Side-chain swaps in an antibody against a Paludisphaera acyl carrier protein

The target was an acyl carrier protein from Paludisphaera, possibly one domain of a longer chain. The site was a mostly helical surface where hydrophobic side chains lay among charged ones, and the binder was an antibody Fv.

Target sequence: MIQSKTAANDFDGAMSAVSELIRTVSEKARTKVITPGTLLLEDLALDSLDMVRVVMLIEDRYGVSLDLDVVAEMKSVDDVARSLVQQSRSAA

Starting Fv: VH: EVQLVQSGAEVKKPGESLKISCKGSGYSRRGPFFGWVRQMPGEGLEWLGIIVPVYSDAKYSPSFQGQVTISVDKSINTAYLHWSSLKASDTAMYFCARFFDFLGNTEYYHKAKQPWGQGTLVTVSS VL: EIQMTQSPSTLSASVGDRVTITCRASQSVSLYLAWYQQKPGKAPKLLIYKASVLQSGVPSRFSASGSGTEFTLTISGLQPDDFATYYCQQTYSTQFAFGQGTKVEIK

Structure prediction before any mutation:
């Protein structure tokens, strides 16, 4: 069986995973350049429902648990990626 | 198991205010979405709106924007549907439900059990 | 805004029949479509999510397919318990619109 999931144990892998999932949730984000400094609301127009959708997809795909109260205070894509890295290493 | 318990049936007159509730049990206070659905007598399902408790952020169907208010009290895991002034056309059954994953894939963490409340019948008549 | 249209509105069938219900979206909803069953006086019950995935506990005689703007729900070998009203719901946009419903009645 080929493991098709991107590894989320390091920052670059987590950035790739988060970017893919954001584009899955938001059609508007599919054409945008996403970098670690990209702002979730101001640059990507992700509202609260979009963010919960992204979190649920992350948790489902990578077997991690993200604290939604912490997620609610996140501003940039790298905030999400760092949380995924931290939780992936803890779940291992 | 996760349950949603709604407040009891209401009989009201036009112009009166009303707030009905939907209380979750067995939930993390951070976790559940609450959605509200209307069904007028003999009619189909109509989406009213949803609230994301963590953000205290409500999204409404365009048809209901400005007609009702959806709110949440996270400390008691309870969502509310509130009318400031009822109309006879508000007569309907109102359901609440918990929605996990609008993209439809929750099988890894928990099976997508989408609990619904038992419904609250609201009757508005002179 | 995305409008969801079901056909037929009413369907008469016998136990054992194969029935098919169609749901059309006014614009693409990708795979983000759910199917519900509702019996009189009861809350709706989720049957299918993500266009084709059976919810846990739903009998295998239920199946669904589609993507984009056209979706179908099929019941193979209709049982007495399946006489109900069925709704599709798009879960692509924050408007979460339902179709108008399809009532499946005993012939």
């Amino acid at each position: 069986m080929i493991q098709s999931k991107t590894a989320a144990n390091d920052f670059d892998g987590a950035m790739s995973a988060v970017s893919e999932l954001i584009r899955t949730v938001s059609e508007k984000a599919r054409t945008k350049v996403i970098t670690p400094g990209t702002l979730l609301l101001e640059d990507l127009a992700l509202d609260s429902l979009d963010m919960v959708r992204v979190v649920m997809l992350i948790e489902d795909r990578y077997g991690v648990s993200l604290d939604l109260d912490v997620v609610a205070e996140m501003k940039s894509v790298d905030d999400v990626a760092r949380s995924l890295v931290q939780q992936s290493r803890s779940a291992a | 198991e996760v349950q949603l318990v709604q407040s009891g049936a209401e009989v009201k007159k036009p112009g009166e205010s009303l707030k009905i509730s939907c209380k979750g049990s067995g939930y993390s206070r951070r976790g559940p979405f609450f959605g509200w659905v209307r069904q007028m007598p003999g009619e189909g399902l109509e989406w009213l709106g949803i609230i994301v408790p963590v953000y205290s952020d409500a999204k409404y169907s365009p048809s209901f924007q400005g007609q009702v208010t959806i709110s949440v009290d996270k400390s008691i895991n309870t969502a509310y549907l509130h009318w400031s002034s009822l109309k006879a056309s508000d007569t309907a059954m109102y359901f609440c439900a918990r929605f996990f994953d609008f993209l439809g894939n929750t099988e890894y963490y928990h099976k997508a059990k989408q609990p619904w409340g038992q419904g609250t019948l609201v009757t508005v008549s002179s | 805004e995305i409008q969801m249209t079901q056909s037929p509105s009413t369907l008469s069938a016998s136990v054992g029949d194969r029935v098919t219900i169609t749901c059309r979206a006014s614009q693409s909803v990708s795979l983000y479509l759910a199917w519900y069953q509702q019996k009189p006086g009861k809350a709706p019950k989720l049957l299918i999510y993500k266009a084709s995935v059976l919810q846990s506990g739903v009998p295998s005689r239920f199946s669904a397919s589609g993507s984009g703007t056209e979706f179908t729900l099929t019941i193979s070998g209709l049982q007495p318990d399946d006489f109900a009203t069925y709704y599709c719901q798009q879960t692509y946009s924050t408007q979460f619109a339902f179709g108008q419903g399809t009532k499946v009645e005993i012939k």

Nothing here was measured, so every structure and every effect on binding is a prediction. H: and L: mark heavy- and light-chain residues, numbered sequentially along each chain, and residues without a prefix belong to the target. Each design was built on and compared with the parent sequence, meaning the best one up to that point.

The first design combined H:F100T in CDR-H3 with L:Y32E in CDR-L1, where the old rings only grazed M56 and T24, respectively. Predicted binding stayed about level. The threonine still grazed M56 and the glutamate found no steady partner, so neither ring seemed to have contributed much.

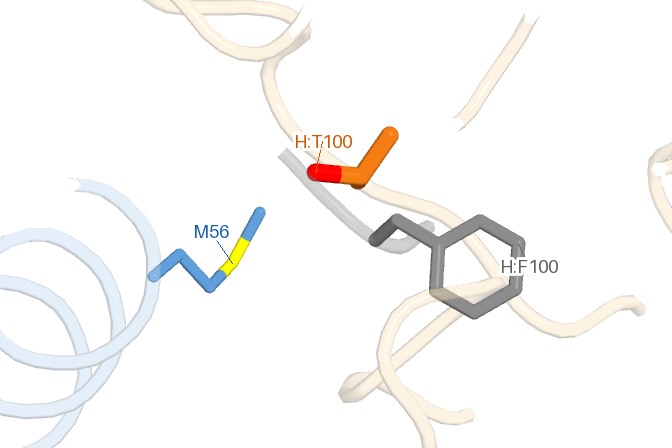
H:F100T beside M56, with the old side chain in gray, the new one in orange and target residues in blue. Here and below, any dashes link polar atoms that lie close in one sampled model; a bond that most other predictions lack is treated as absent in the text.

Next came H:F33R with L:Y92F. H:F33, in CDR-H1, rested against L49, V52 and M56, while L:Y92, in CDR-L3, hydrogen-bonded to E27 and, through its backbone, to R53. The pair was predicted to impair binding, and the complex could not be modelled reliably. A charge on that hydrophobic patch was a plausible cause, although losing the tyrosine hydroxyl could also have mattered.

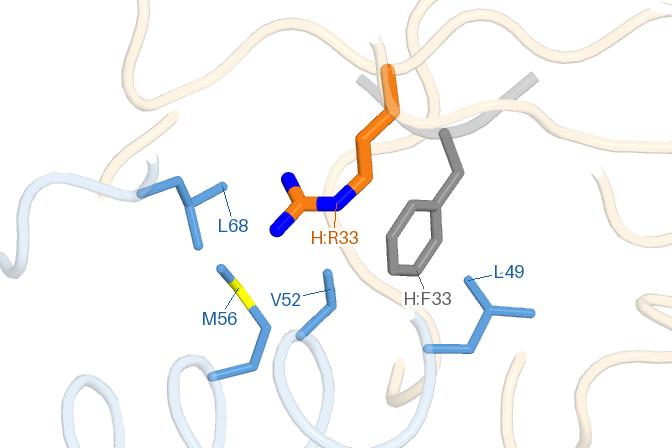
H:F33R with L49, V52, M56 and L68.

H:Y108S shortened a CDR-H3 residue that brushed E59 and G63. No real change in binding was predicted. The serine hydrogen-bonded to D60 through its backbone, an interaction that needs no ring.

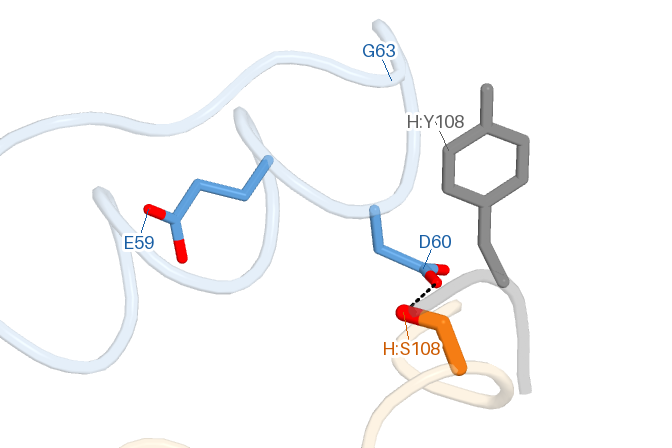
H:Y108S with E59, D60 and G63.

H:V54F and L:Y32R replaced a CDR-H2 valine touching L68 and A72 and the tyrosine near T24. This design was predicted to bind much like the parent sequence. The phenylalanine met V52 and L68, while the arginine sat close to the likewise positive R53, so a gain and a penalty may have cancelled.

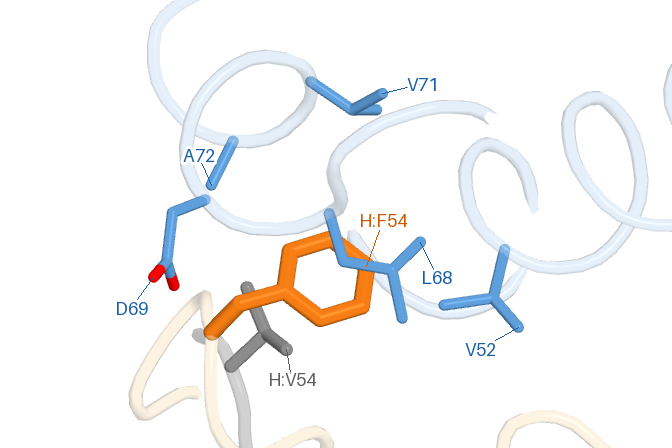
H:V54F with V52, L68 and A72.

In CDR-H3, H:T106V and H:Y108Q changed residues in light contact with M56 and D60, and with E59 and G63, respectively. Together they left predicted binding essentially unchanged. The valine leaned on M56, and the glutamine hydrogen-bonded to the E59 backbone and, through its own backbone, to D60. H:Y109 lost E59, however, so contacts may simply have been traded.

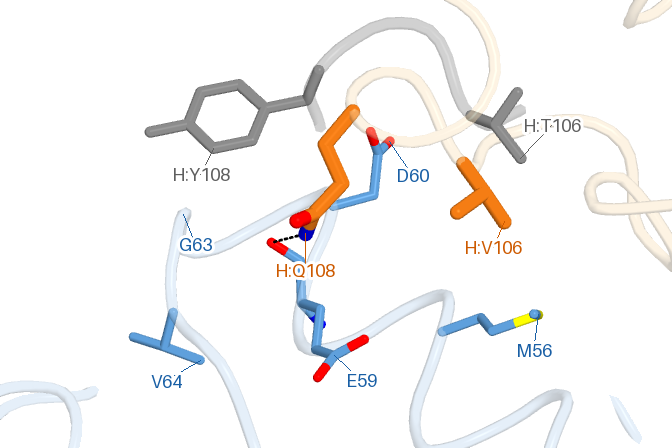
H:Y108Q and H:T106V with M56, E59 and D60.

H:Y109V removed that CDR-H3 ring from its place against E59. The predicted effect on binding was negligible. The valine made no lasting contact, suggesting that the tyrosine added little in this parent sequence.

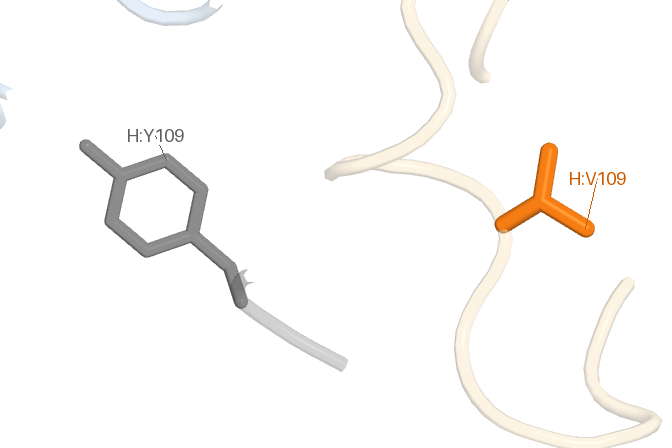
H:Y109V, with the old binder laid onto the new pose and no target residue near enough to draw.

H:F100M with H:Y109G took away both the ring grazing M56 and the one against E59. Again, predicted binding hardly moved. Neither replacement held on to the target, which fitted the idea that both rings were dispensable at this stage.

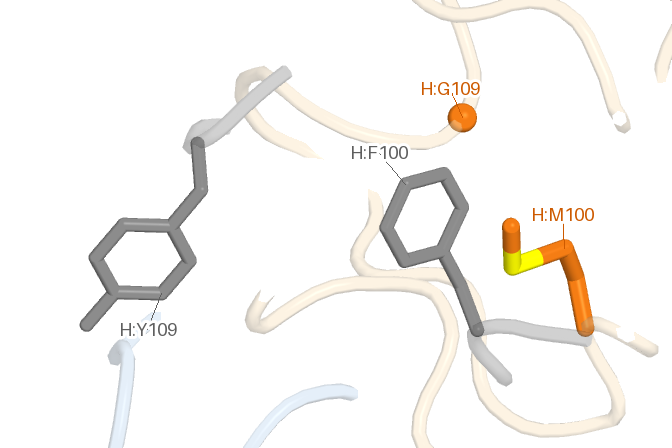
H:Y109G and H:F100M, with the old binder laid onto the new pose and no target residue in range.

H:F100L changed the ring near M56 on its own. It was predicted neither to improve nor to impair binding. Leucine skimmed M56 just as phenylalanine had, and the position probably lay too far out for its side chain to matter much.

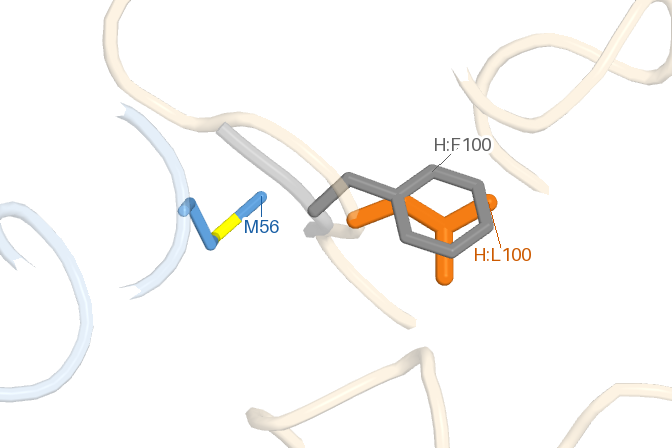
H:F100L beside M56.

H:Y55D replaced a CDR-H2 tyrosine lying against S48, M51 and A72. This was predicted to impair binding severely, and no dependable pose emerged. Aspartate removed a broad ring and brought a negative charge to a largely nonpolar surface, where shedding its water would probably be costly.

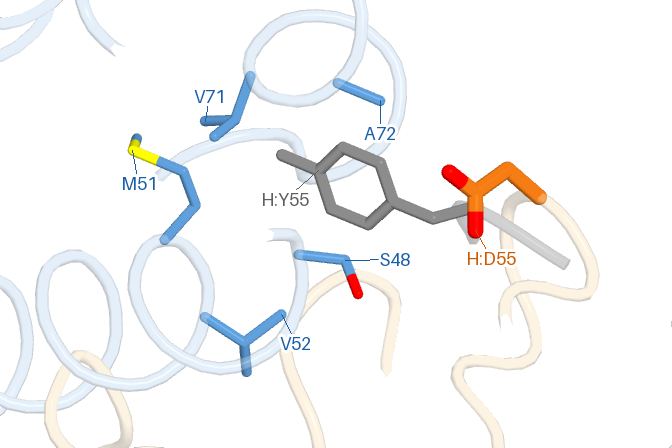
H:Y55D laid onto the earlier design's pose, with S48, M51 and A72.

H:Y55F changed the same tyrosine, together with H:V52I at a CDR-H2 valine touching L49. The combination was predicted to improve binding and became the parent sequence. The isoleucine reached both L49 and the target's V52, and the phenylalanine covered S48, M51 and V52. Elsewhere, H:D101 gained a salt bridge to R53 and H:K59 lost one to D47. Fuller hydrophobic packing was a likely reason, though neither swap was tested alone.

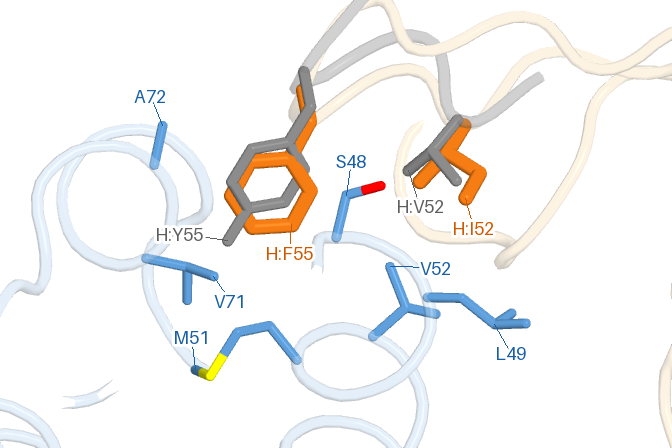
H:Y55F and H:V52I with S48, L49, M51 and V52.

H:P32V altered a CDR-H1 proline that sat against M56. The swap was predicted to impair binding and was dropped. Valine touched V52 instead, and losing proline's backbone constraint may have loosened the loop that also carried H:F33.

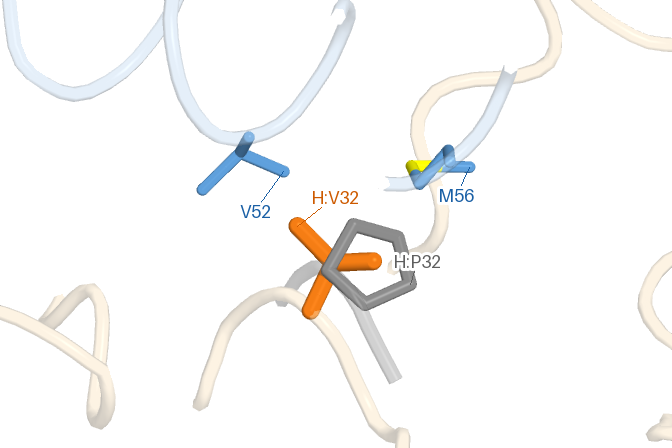
H:P32V with V52 and M56.

H:R29L and H:D101L replaced a CDR-H1 arginine just reaching L68 and the CDR-H3 aspartate paired with R53. The predicted result was impaired binding. Neither leucine made steady contact, the pose shifted, and H:R30 lost a salt bridge to E59. Breaking the charge pair with R53 was a reasonable suspect, but the two swaps could not be separated.

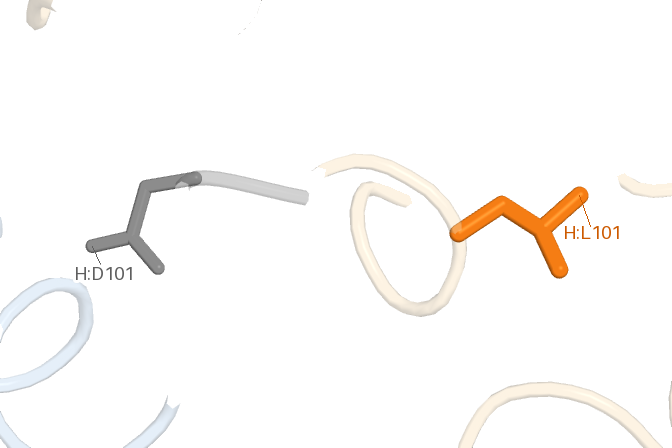
H:D101L, with the old binder laid onto the new pose and no target residue close enough to show.

H:L103S put a small polar residue in place of a CDR-H3 leucine resting on R53. It was predicted to improve binding, and it joined the parent sequence. Serine touched both R53 and L57, perhaps because a smaller side chain let the loop settle closer to the helix.

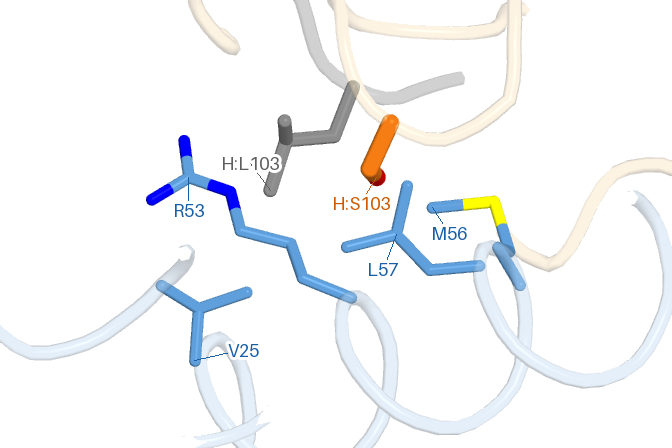
H:L103S with R53, M56 and L57.

H:F33Y added a hydroxyl to the ring over L49, V52 and M56. Even this small addition was predicted to impair binding. Tyrosine kept L49 and V52 but lost M56, suggesting that the patch had little room for an extra polar group.

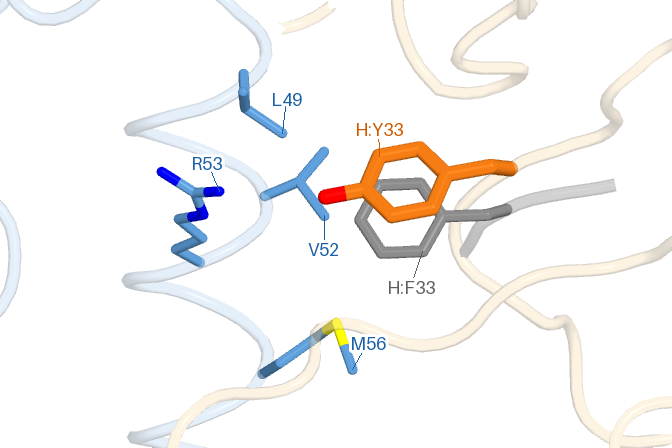
H:F33Y with L49, V52 and M56.

H:V54I and H:G104L enlarged the valine against L68 and A72 and a CDR-H3 glycine that brushed M56. Predicted binding was impaired, so neither was kept. The isoleucine retained only L68, while the leucine reached L57. Extra bulk at either spot, or the loss of glycine's backbone freedom, could have spoiled the fit.

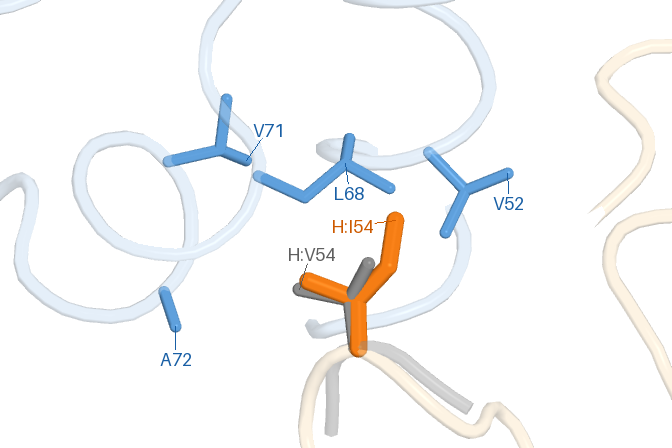
H:V54I with V52, L68 and A72.

H:R29I was then paired with H:Y109F. The arginine skirted S65, D67 and L68, while the tyrosine by now lay against M56 and hydrogen-bonded to its backbone and to E59. This design was predicted to improve binding greatly and became the parent sequence. Phenylalanine lay against M56 and E59 without those hydrogen bonds, and isoleucine had no steady partner. The neighboring H:R30 gained a salt bridge to D69, hinting at a better-placed CDR-H1, but the contacts did not explain so large a gain.

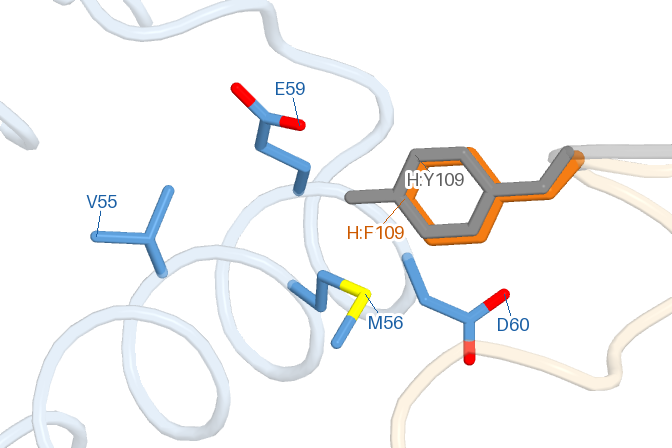
H:Y109F with V55, M56, E59 and D60.

H:G104L returned with L:T94P, changing the glycine near M56 and a CDR-L3 threonine against L49. They were predicted to impair binding sharply. Leucine met R53 and M56 and proline still touched L49, but H:P32 lost V52, H:F33 lost M56 and H:F102 lost R53. The leucine may have displaced neighboring loops, or the proline may have distorted CDR-L3.

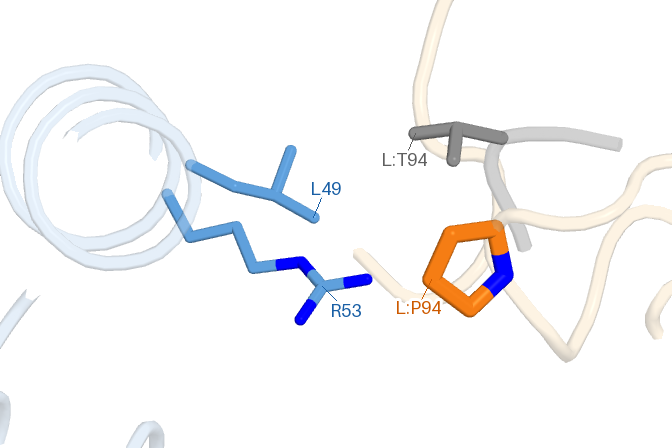
L:T94P with L49 and R53.

H:I29R restored arginine where isoleucine had no steady contact with the target. This reversal was predicted to impair binding heavily, and it gave no trustworthy pose. Position 29 therefore mattered, at least alongside H:F109. An indirect effect on loop shape was possible, although the earlier loss with H:R29L and H:D101L showed that removing the arginine did not guarantee a gain.

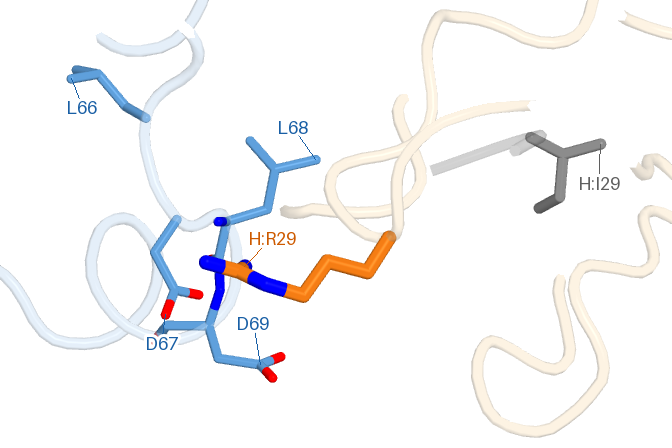
H:I29R laid onto the earlier design's pose, with L66, D67, L68 and D69.

The best design overall carried H:R29I, H:V52I, H:Y55F, H:L103S and H:Y109F. It was predicted to bind far better than the starting Fv, with a confidently modelled interface.

Final Fv: VH: EVQLVQSGAEVKKPGESLKISCKGSGYSIRGPFFGWVRQMPGEGLEWLGIIIPVFSDAKYSPSFQGQVTISVDKSINTAYLHWSSLKASDTAMYFCARFFDFSGNTEYFHKAKQPWGQGTLVTVSS VL: EIQMTQSPSTLSASVGDRVTITCRASQSVSLYLAWYQQKPGKAPKLLIYKASVLQSGVPSRFSASGSGTEFTLTISGLQPDDFATYYCQQTYSTQFAFGQGTKVEIK

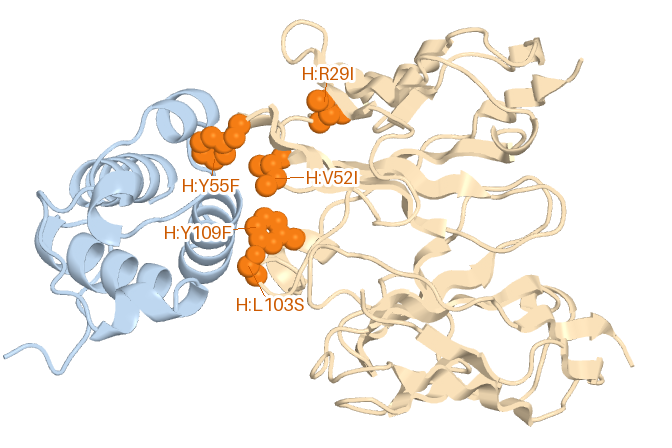
The whole final complex, with the target in pale blue, the binder in pale orange and side chains that differ from the start as orange spheres.

Overall, the predictions favored a close nonpolar cover over L49, M51, V52 and M56, supplied by proline at H:32, phenylalanine at H:33 and H:55, and isoleucine at H:52, with H:V54 against L68 and A72. Around that core, the best design paired H:D101 with R53 and H:R30 with D69, while H:T106, H:Y108 and H:F109 lined the stretch around E59 and D60. Small serine was preferred to leucine at H:103, and isoleucine to arginine at H:29 despite its lack of direct contact. H:100, H:108 and H:109 tolerated varied side chains in the starting background.

The predictions argued against charge on the hydrophobic patch, a hydroxyl on the H:33 ring and valine in place of the H:32 proline. Leucine at H:101 or H:104 also looked unwise, though each was only tried alongside other swaps.